Designing a minibinder against cobalamin adenosyltransferase

The target is a cobalamin adenosyltransferase from Pseudomonadota; the sequence used may be one domain of it. The binder is an 83-residue helical minibinder. Both the structures and the effects on binding described here are computed, read from predicted complexes at the binding interface, and nothing is measured.

Target sequence: MASAQTPPPPPPPPPNTAYGAPIGLAQAKKVMAAAEAEAVKNGWSMVIVVMDSADHVVMQEKLDNTQYSALAGAEDKARSALHFKRPTKDLEEVLARGGIGLRYLAFRDAMPVQGGLPLLVDGKIVGSIGVGGGTSVQDGQVAKAGSESLQQDASTLTR
Starting design: GDREKLEEIDRIFRKVPRVAQFLMNDEDAEQQMRKLESKLIDYIRETFKDAPRLAREQIRRLKRLIRRLIREGREFRARKRAQ

Modelled complex:
């Protein structure tokens, strides 16, 4: 019976990206403001969470009228992106392949739904962002806007 | 052994409602849940290939779980439309 189906390829190994010093409040505010602006521009009600690399929530915003279930959801997506060092969309794609990758559902911290991203400064993971309350694609779009705010400033910083 | 495999399946079944909750707003939520169900059925059959009675039991559990989650998603979207 197993020979009647071609098994899907194994999921890629986790990235080797190092964790950096935890994101501070000033940078977390910048990430939050960019994500909020994207949600507001599109008229989406969402929860946005920014975590640091020490696994602590630094900031949480619930936009008005967002359902309360999105609070835990946004945090879960942020934690998943932080702990697995990759977008939660990557885990979603692993599940879509089936096979051994379905074991990701058994991992405590895995949340395989779009909306979670690592936050990078100088090639190191300083934190993560998680977004819930919209569709998974909308959550991902808002998270991306937040994460990209650090890339813009990183290009203008003098070392 | 079978005990470790059953514990893994139990952890998977506890996560599936969380996934369904975050897909509730997606237009294709039911299709995504049915695709996940199909993949999990295959996984359960392979996991318990030497214990087909256990496989059938876990597949029955999964089908009940997925049916409930699809119904809840429909009710959620119906209430959202009424507002």
């Amino acid at each position: 019976m197993a020979s009647a189906q071609t098994p899907p390829p194994p999921p890629p190994p986790p990235p080797n990206t190092a964790y950096g010093a935890p994101i501070g409040l000033a940078q977390a505010k910048k990430v939050m403001a960019a994500a909020e602006a994207e949600a507001v521009k599109n008229g989406w009600s969402m929860v946005i969470v920014v975590m640091d690399s020490a696994d602590h929530v630094v900031m949480q915003e619930k936009l008005d009228n967002t359902q309360y279930s999105a609070l835990a959801g946004a945090e879960d997506k942020a934690r998943s992106a932080l702990h697995f060092k990759r977008p939660t969309k990557d885990l979603e794609e692993v599940l879509a392949r089936g096979g051994i990758g379905l074991r990701y559902l058994a991992f405590r911290d895995a949340m395989p739904v779009q909306g979670g991203l690592p936050l990078l400064v100088d090639g190191k993971i300083v934190g993560s962002i998680g977004v819930g309350g919209g569709t998974s694609v909308q959550d991902g779009q808002v998270a991306k806007a937040g994460s990209e705010s650090l890339q813009q400033d990183a290009s203008t910083l003098t070392r | 052994g079978d005990r470790e495999k059953l514990e893994e399946i139990d952890r998977i079944f506890r996560k599936v409602p969380r996934v369904a909750q975050f897909l509730m707003n997606d237009e294709d939520a039911e299709q995504q849940m049915r695709k996940l169900e199909s993949k999990l059925i295959d996984y359960i059959r392979e996991t318990f290939k030497d214990a087909p009675r256990l496989a059938r039991e876990q597949i029955r559990r999964l089908k009940r779980l997925i049916r409930r989650l699809i119904r809840e998603g429909r009710e959620f979207r119906a209430r959202k439309r009424a507002q």

In the starting design, two helices and the loop after the first one face the target. On helix 1, E8 forms a salt bridge with the target's R103, R11 and K15 hydrogen-bond to target backbone, I12 covers L105 and A106, R18 pairs with D76, and F22 sits among G73, M111 and V113. In the loop, N25 and D26 meet the G133 to S136 stretch. On helix 2, K39, L40 and Y43 lie over the region from R97 to R103. Each mutant below is built on the current lead, which at first is this design, and replaces it only if predicted to bind better.

The first mutant carries E8Y and L40E. E8 pairs with the target's R103, and L40 on helix 2 rests against L102 and L105. The mutant is predicted to underperform the current lead by a wide margin, so the lead stays. Y8 now touches A106 instead of R103, and E40 keeps only L102. A likely reason is that the edits remove a charge pair and put a charge against leucines, though the two effects can't be separated.

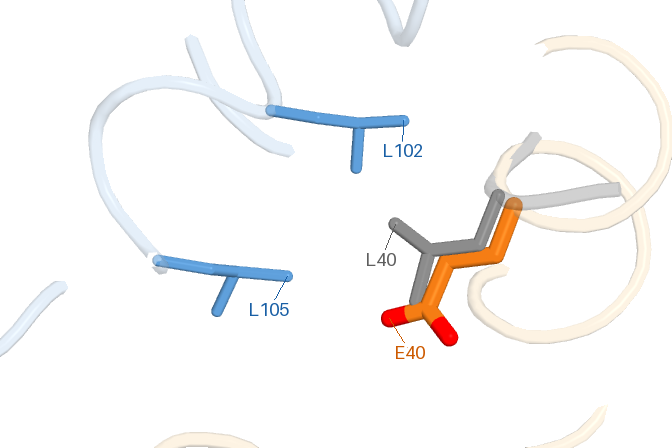
Close-up of L40E, with the old side chain gray, the new one orange and the target's L102 and L105 blue. Only one of the repeated predictions is pictured each time, with dashes for its possible hydrogen bonds; the text goes by what most predictions agree on, which may be fewer bonds.

I12L and K15M are neighbouring edits on helix 1. I12 packs against the target's L105 and A106, while K15 lies along L105 and hydrogen-bonds to the backbone of F107 and A110. The predicted change in binding is a large decrease, and the current lead is kept. L12 holds the same two residues as before. M15 still covers L105 and adds P112, but it can't hydrogen-bond, which probably costs more than the added contact returns.

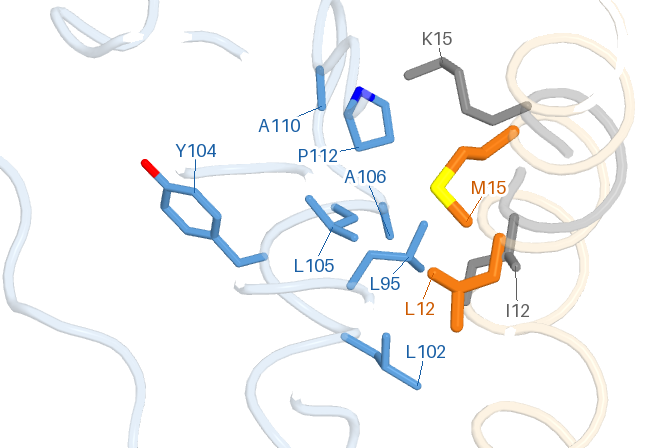
Close-up of I12L and K15M beside target residues including L105, A106, A110 and P112.

The next mutant combines D26K in the loop with D42N on helix 2. D26 packs on the target's T135 and S136 and hydrogen-bonds to S136 through both its backbone and its side chain. D42 has no steady contact with the target. Introduced together, the edits give a predicted affinity that is compromised, and the lead is unchanged. K26 loses every steady contact D26 had, and N42 makes none. The lost hydrogen bonds at S136 are the likely cause.

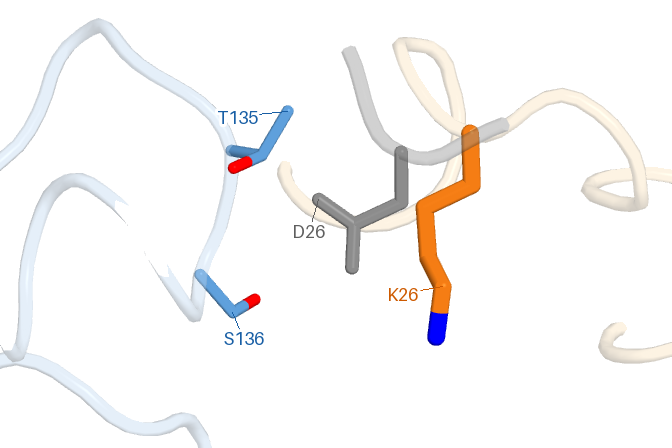
Close-up of D26K near the target's T135 and S136.

E8I and Y43I put isoleucine at two positions around the target's R103. E8 forms its salt bridge there, and Y43 on helix 2 packs on G99, L102 and R103 and hydrogen-bonds to R103. The model suggests that the pair leaves affinity for the target far lower than before, so the lead stands. I8 makes only slight contact with A106, and I43 keeps G99 and L102 but not R103. Isoleucine has neither charge nor hydrogen-bonding groups to offer an arginine, which probably explains much of the loss.

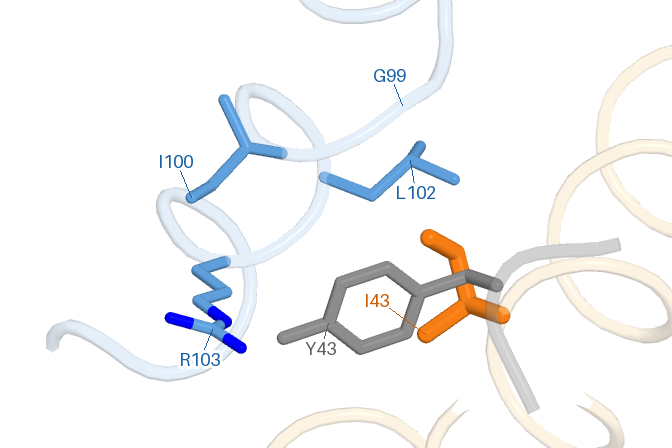
Close-up of Y43I and the target's G99, I100, L102 and R103.

V16F and D26Y both bring in aromatic rings. V16, on helix 1, has no steady contact with the target; D26 is the loop residue that packs on T135 and S136 and hydrogen-bonds to S136. Evaluated in the model, the pair hurts predicted binding, and the lead is kept. F16 only grazes L105. Y26 keeps the hydrogen bonds to S136 and the packing on T135, yet no longer packs on S136. Nearby, F22 loses M111 and L40 loses L105. The contacts don't show which edit matters more.

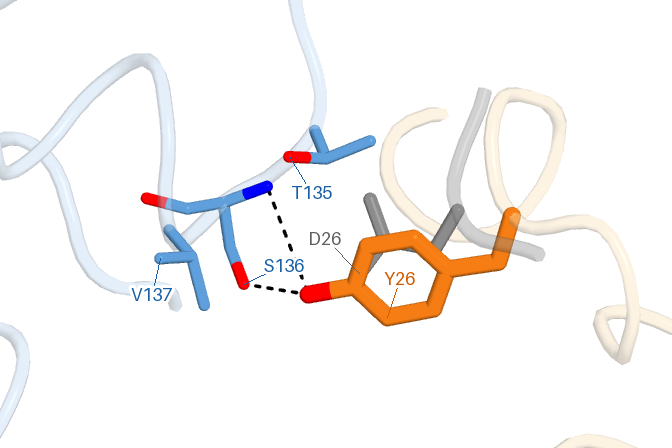
Close-up of D26Y near the target's T135, S136 and V137.

E8K and K15Q change two charged residues on helix 1. E8 pairs with the target's R103, and K15 packs on L105 and hydrogen-bonds to the backbone of F107 and A110. This binder is predicted to fall far short of the current lead, which remains in place. K8 has only weak contact with R103 and A106. Q15 still packs on L105 and bonds to the backbone of F107, but trades A110 for R108. Placing a positive charge opposite R103 is probably unfavorable, though K15Q may contribute too.

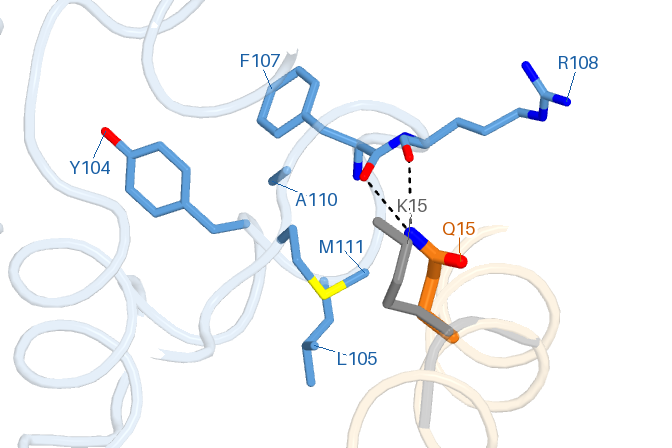
Close-up of K15Q beside target residues including L105, F107, R108 and A110.

R18M sits on helix 1 and Y43G on helix 2. R18 forms a salt bridge with the target's D76, and Y43 packs on G99, L102 and R103 with a hydrogen bond to R103. The predicted change in binding is a large decrease, and the lead doesn't move. M18 packs on M111 in place of the salt bridge, and G43 reaches nothing. Glycine has no side chain to replace the tyrosine's contacts, so both edits plausibly cost binding.

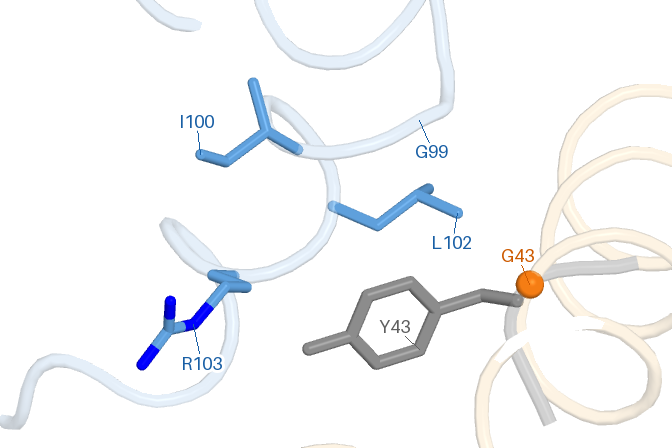
Close-up of Y43G and the target's G99, I100, L102 and R103.

Q32R and K39L are both on helix 2. Q32 makes only marginal contact with the target's E92, and K39 packs on R97, G98 and L102. Introduced together, they give a predicted affinity that is improved, so this mutant becomes the current lead and both edits carry forward. R32 forms a salt bridge with E92 and hydrogen-bonds to S136. L39 packs on A96, G98 and L102, and no longer on R97. A likely reason is a new pairing of opposite charges at E92 together with a better nonpolar match at position 39; the share of each is unknown.

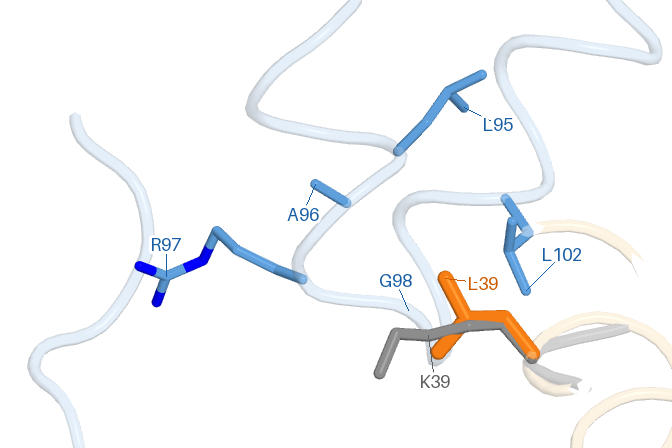
Close-up of K39L against the target's L95, A96, R97, G98 and L102.

F22Y and M24E fall near the end of helix 1. F22 packs on the target's G73, M111 and V113, while M24 has no steady contact. The model suggests that the pair leaves affinity for the target higher than before, and this mutant, with all four edits so far, is the new current lead. Y22 keeps F22's contacts, adds D76 and hydrogen-bonds to it. E24 hydrogen-bonds to Q67 and S69. The polar group that tyrosine adds near D76 may help, but the pair doesn't show which edit is responsible.

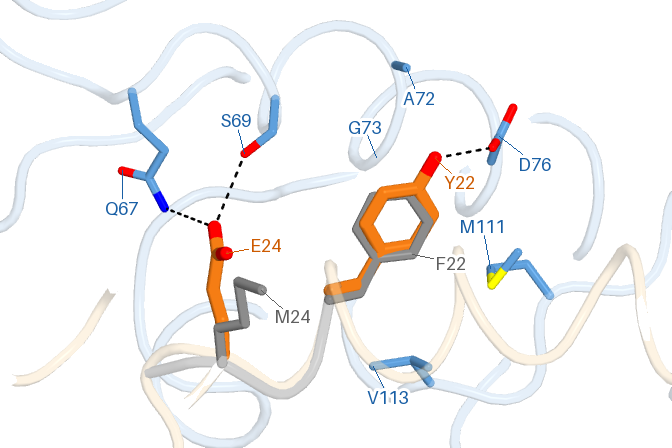
Close-up of F22Y and M24E beside target residues including Q67, S69, G73, D76, M111 and V113.

I12T and K15W return to the middle of helix 1. I12 packs on the target's L105 and A106; K15 packs on L105 and, in the current lead, hydrogen-bonds to the backbone of L105, F107 and A110. Evaluated in the model, the pair hurts predicted binding badly, and the lead stays. T12 keeps A106 but not L105. W15 gains A106, D109 and P112, yet retains only the A110 hydrogen bond. More contact at 15 evidently doesn't compensate, perhaps because T12 is less greasy and the backbone bonds are fewer.

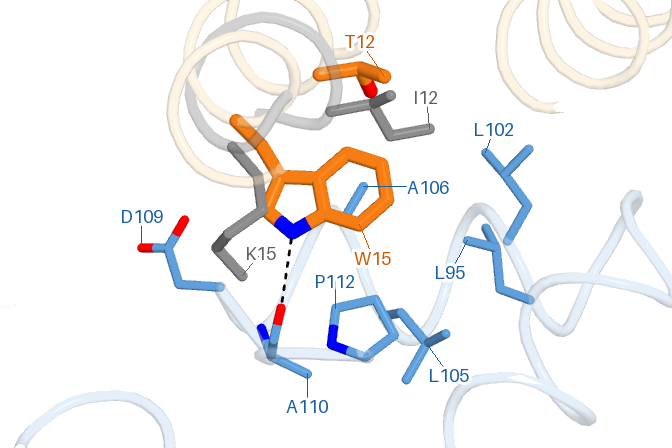
Close-up of I12T and K15W beside target residues including L105, A106, D109, A110 and P112.

Q21N and E24S both shorten polar side chains. Q21 packs on the target's S69, and E24 hydrogen-bonds to Q67 and S69. This binder is predicted to match the current lead, which is kept. N21 barely reaches S69, and S24 has no steady contact. These polar contacts at the edge of the interface therefore seem to contribute little to the prediction.

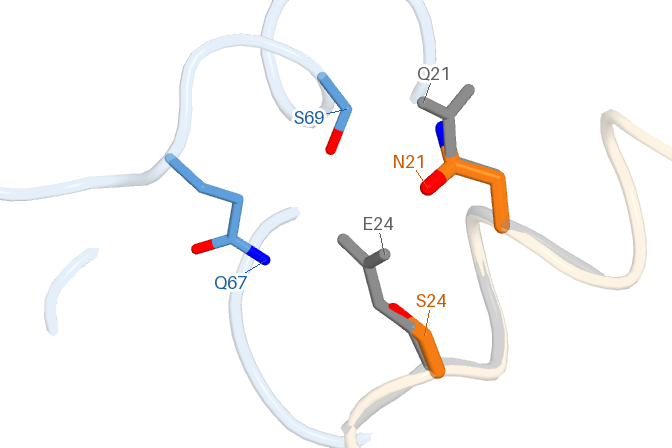
Close-up of Q21N and E24S near the target's Q67 and S69.

Y22Q and E24L revisit two positions on helix 1. Y22 packs on the target's G73, D76, M111 and V113 and hydrogen-bonds to D76; E24 hydrogen-bonds to Q67 and S69. The predicted change in binding is close to none, so the lead is retained. Q22 still covers G73, M111 and V113 and swaps D76 for K77, while L24 makes no steady contact. Glutamine is polar but not aromatic, so the ring itself may not be essential at 22.

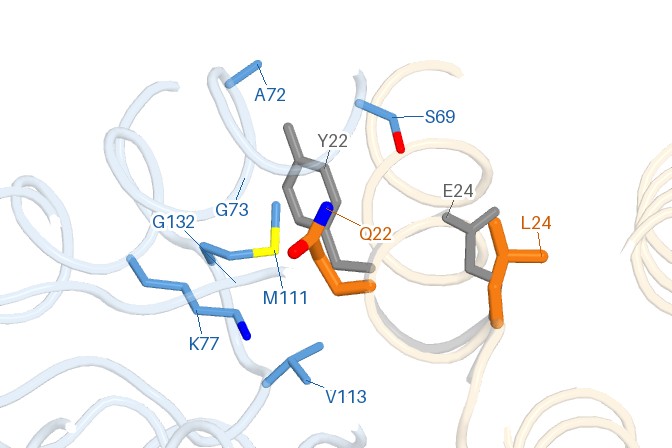
Close-up of Y22Q and E24L beside target residues including S69, G73, K77, M111 and V113.

I12E and L36I affect one residue on each helix. I12 packs on the target's L105 and A106, and L36 only brushes L102 and L105. Introduced together, they give a predicted affinity that is severely compromised, and the lead stands. The model no longer places the binder reliably, so there are no contacts to interpret at either position. A charge facing a nonpolar patch at position 12 is the likelier culprit, since leucine to isoleucine is a much milder change.

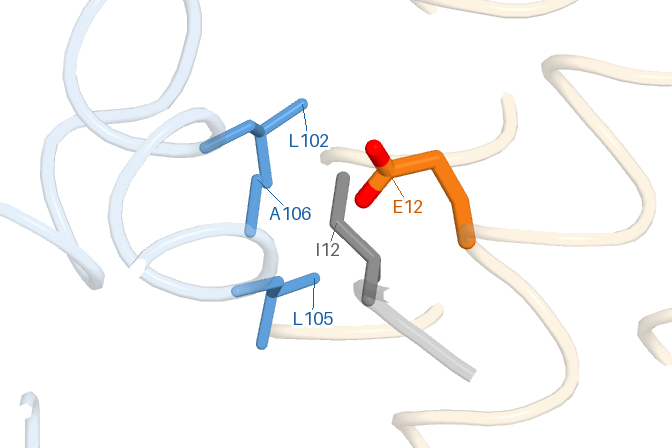
Close-up of I12E near the target's L102, L105 and A106.

E8N and D26S each remove a negative charge. E8 pairs with the target's R103, and D26 packs on T135 and S136 and hydrogen-bonds to S136's backbone and side chain. The model suggests that the pair leaves affinity for the target lower than before, so the lead is unchanged. N8 makes only slight contact with A106. S26 keeps T135 and the backbone bond, while N25 loses its packing on G134 and T135. Losing the charge opposite R103 is one likely cause, but the edits aren't separated.

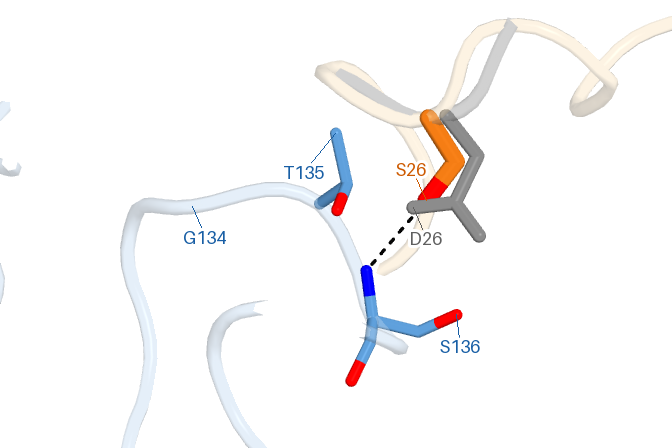
Close-up of D26S near the target's G134, T135 and S136.

L23Q and E24D are adjacent edits on helix 1. L23 packs on the target's V113, and E24 hydrogen-bonds to Q67 and S69. Evaluated in the model, the pair neither helps nor hurts predicted binding to any clear degree, and the lead is kept. Q23 still packs on V113. D24 loses both hydrogen bonds, perhaps because its side chain is shorter, and that loss appears to be affordable.

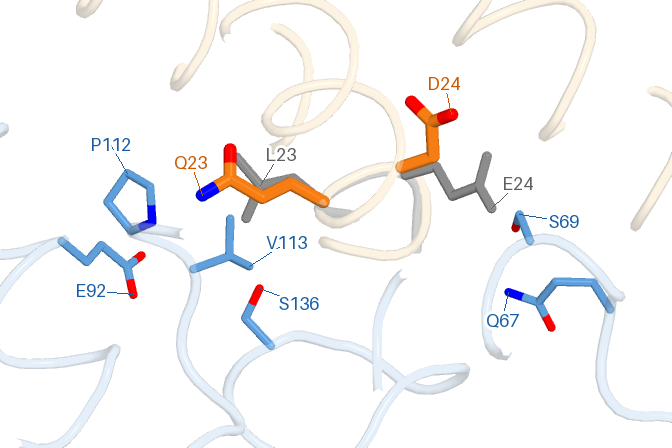
Close-up of L23Q and E24D beside target residues including Q67, S69 and V113.

K15M and Y22F each remove a polar group from helix 1. K15 packs on the target's L105 and hydrogen-bonds to the backbone of L105, F107 and A110; Y22 packs on G73, D76, M111 and V113 and hydrogen-bonds to D76. This binder is predicted to underperform the current lead, which stays. M15 packs on L105, R108 and M111, and F22 keeps all of Y22's packing, but the hydrogen bonds at both positions are gone. That shared loss is the likely reason, with no way to divide it.

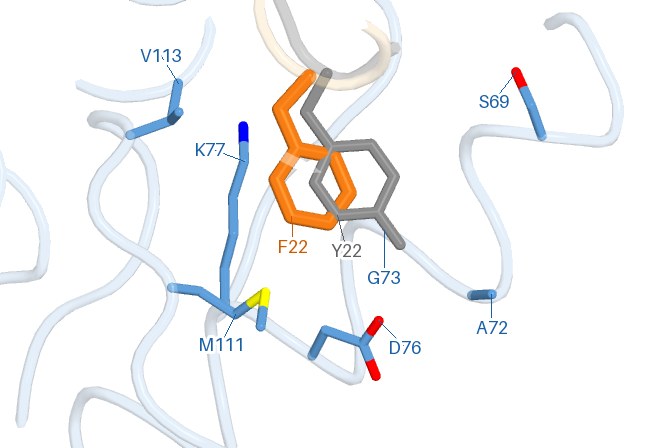
Close-up of Y22F beside target residues including G73, D76, M111 and V113.

E8Y and Y22F sit at opposite ends of helix 1. E8 packs on the target's R103 and forms a salt bridge with it, while Y22 packs on G73, D76, M111 and V113 and hydrogen-bonds to D76. The predicted change in binding is a large decrease, and the lead is kept. Y8 still packs on R103 but without the salt bridge; F22 keeps its packing without the hydrogen bond. Contact with R103 alone seems a poor substitute for an opposite charge.

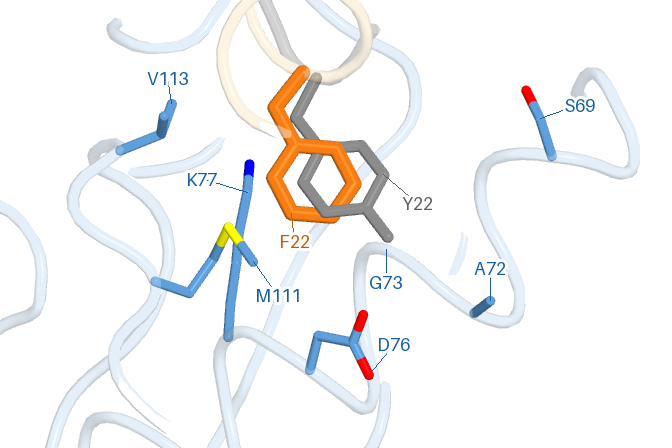
Close-up of Y22F and the surrounding target residues, including G73, D76, M111 and V113.

The overall best is the lead carrying Q32R, K39L, F22Y and M24E. It is predicted to bind far better than the starting design, and its modelled interface is confident. Whether it binds in reality is unknown.

Final design: GDREKLEEIDRIFRKVPRVAQYLENDEDAEQRMRKLESLLIDYIRETFKDAPRLAREQIRRLKRLIRRLIREGREFRARKRAQ

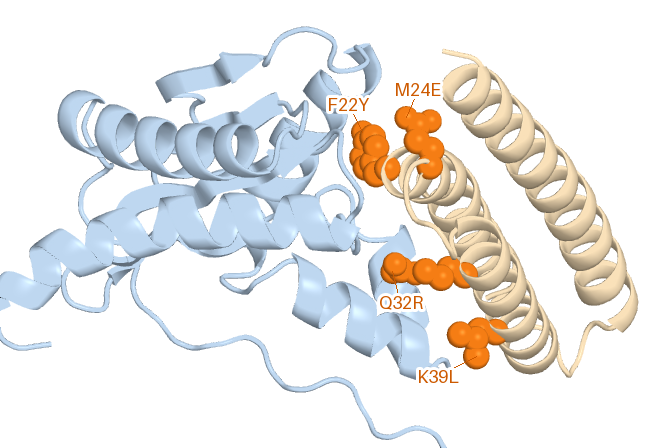
The whole final complex, with the target pale blue, the binder pale orange and the side chains that differ from the start shown as orange spheres.

What the predictions favor for this target begins with a negative charge at binder position 8, facing the target's R103. Tyrosine, isoleucine, lysine and asparagine there all come with losses, though always alongside a second edit. Position 12 favors isoleucine against L105 and A106; leucine, threonine and glutamate all appear in much weaker mutants, again never alone. Position 15 favors lysine, which packs on L105 while hydrogen-bonding to nearby backbone. Methionine, glutamine and tryptophan don't replace it well in the combinations tried.

In the loop, aspartate at 26 suits T135 and S136 better than lysine, tyrosine or serine, with the same caution about paired edits. On helix 2, a tyrosine at 43 reaching R103 and a nonpolar residue at 40 over L102 and L105 look worth keeping, as does R18 opposite D76 on helix 1, though the evidence for each is thin. Arginine at 32, facing E92, and leucine at 39, over A96, G98 and L102, are favored as a pair.

Position 22 favors a side chain that packs on G73, M111 and V113 and also carries a polar group: tyrosine and glutamine both fare well, while phenylalanine appears in the weaker mutants. Positions 21, 23 and 24 tolerate the modest changes tried, so they're reasonable places to adjust other properties. The main things to avoid are a positive or uncharged residue opposite R103, a charge against the L102, L105 and A106 patch, and giving up backbone hydrogen bonds at 15 for extra nonpolar contact.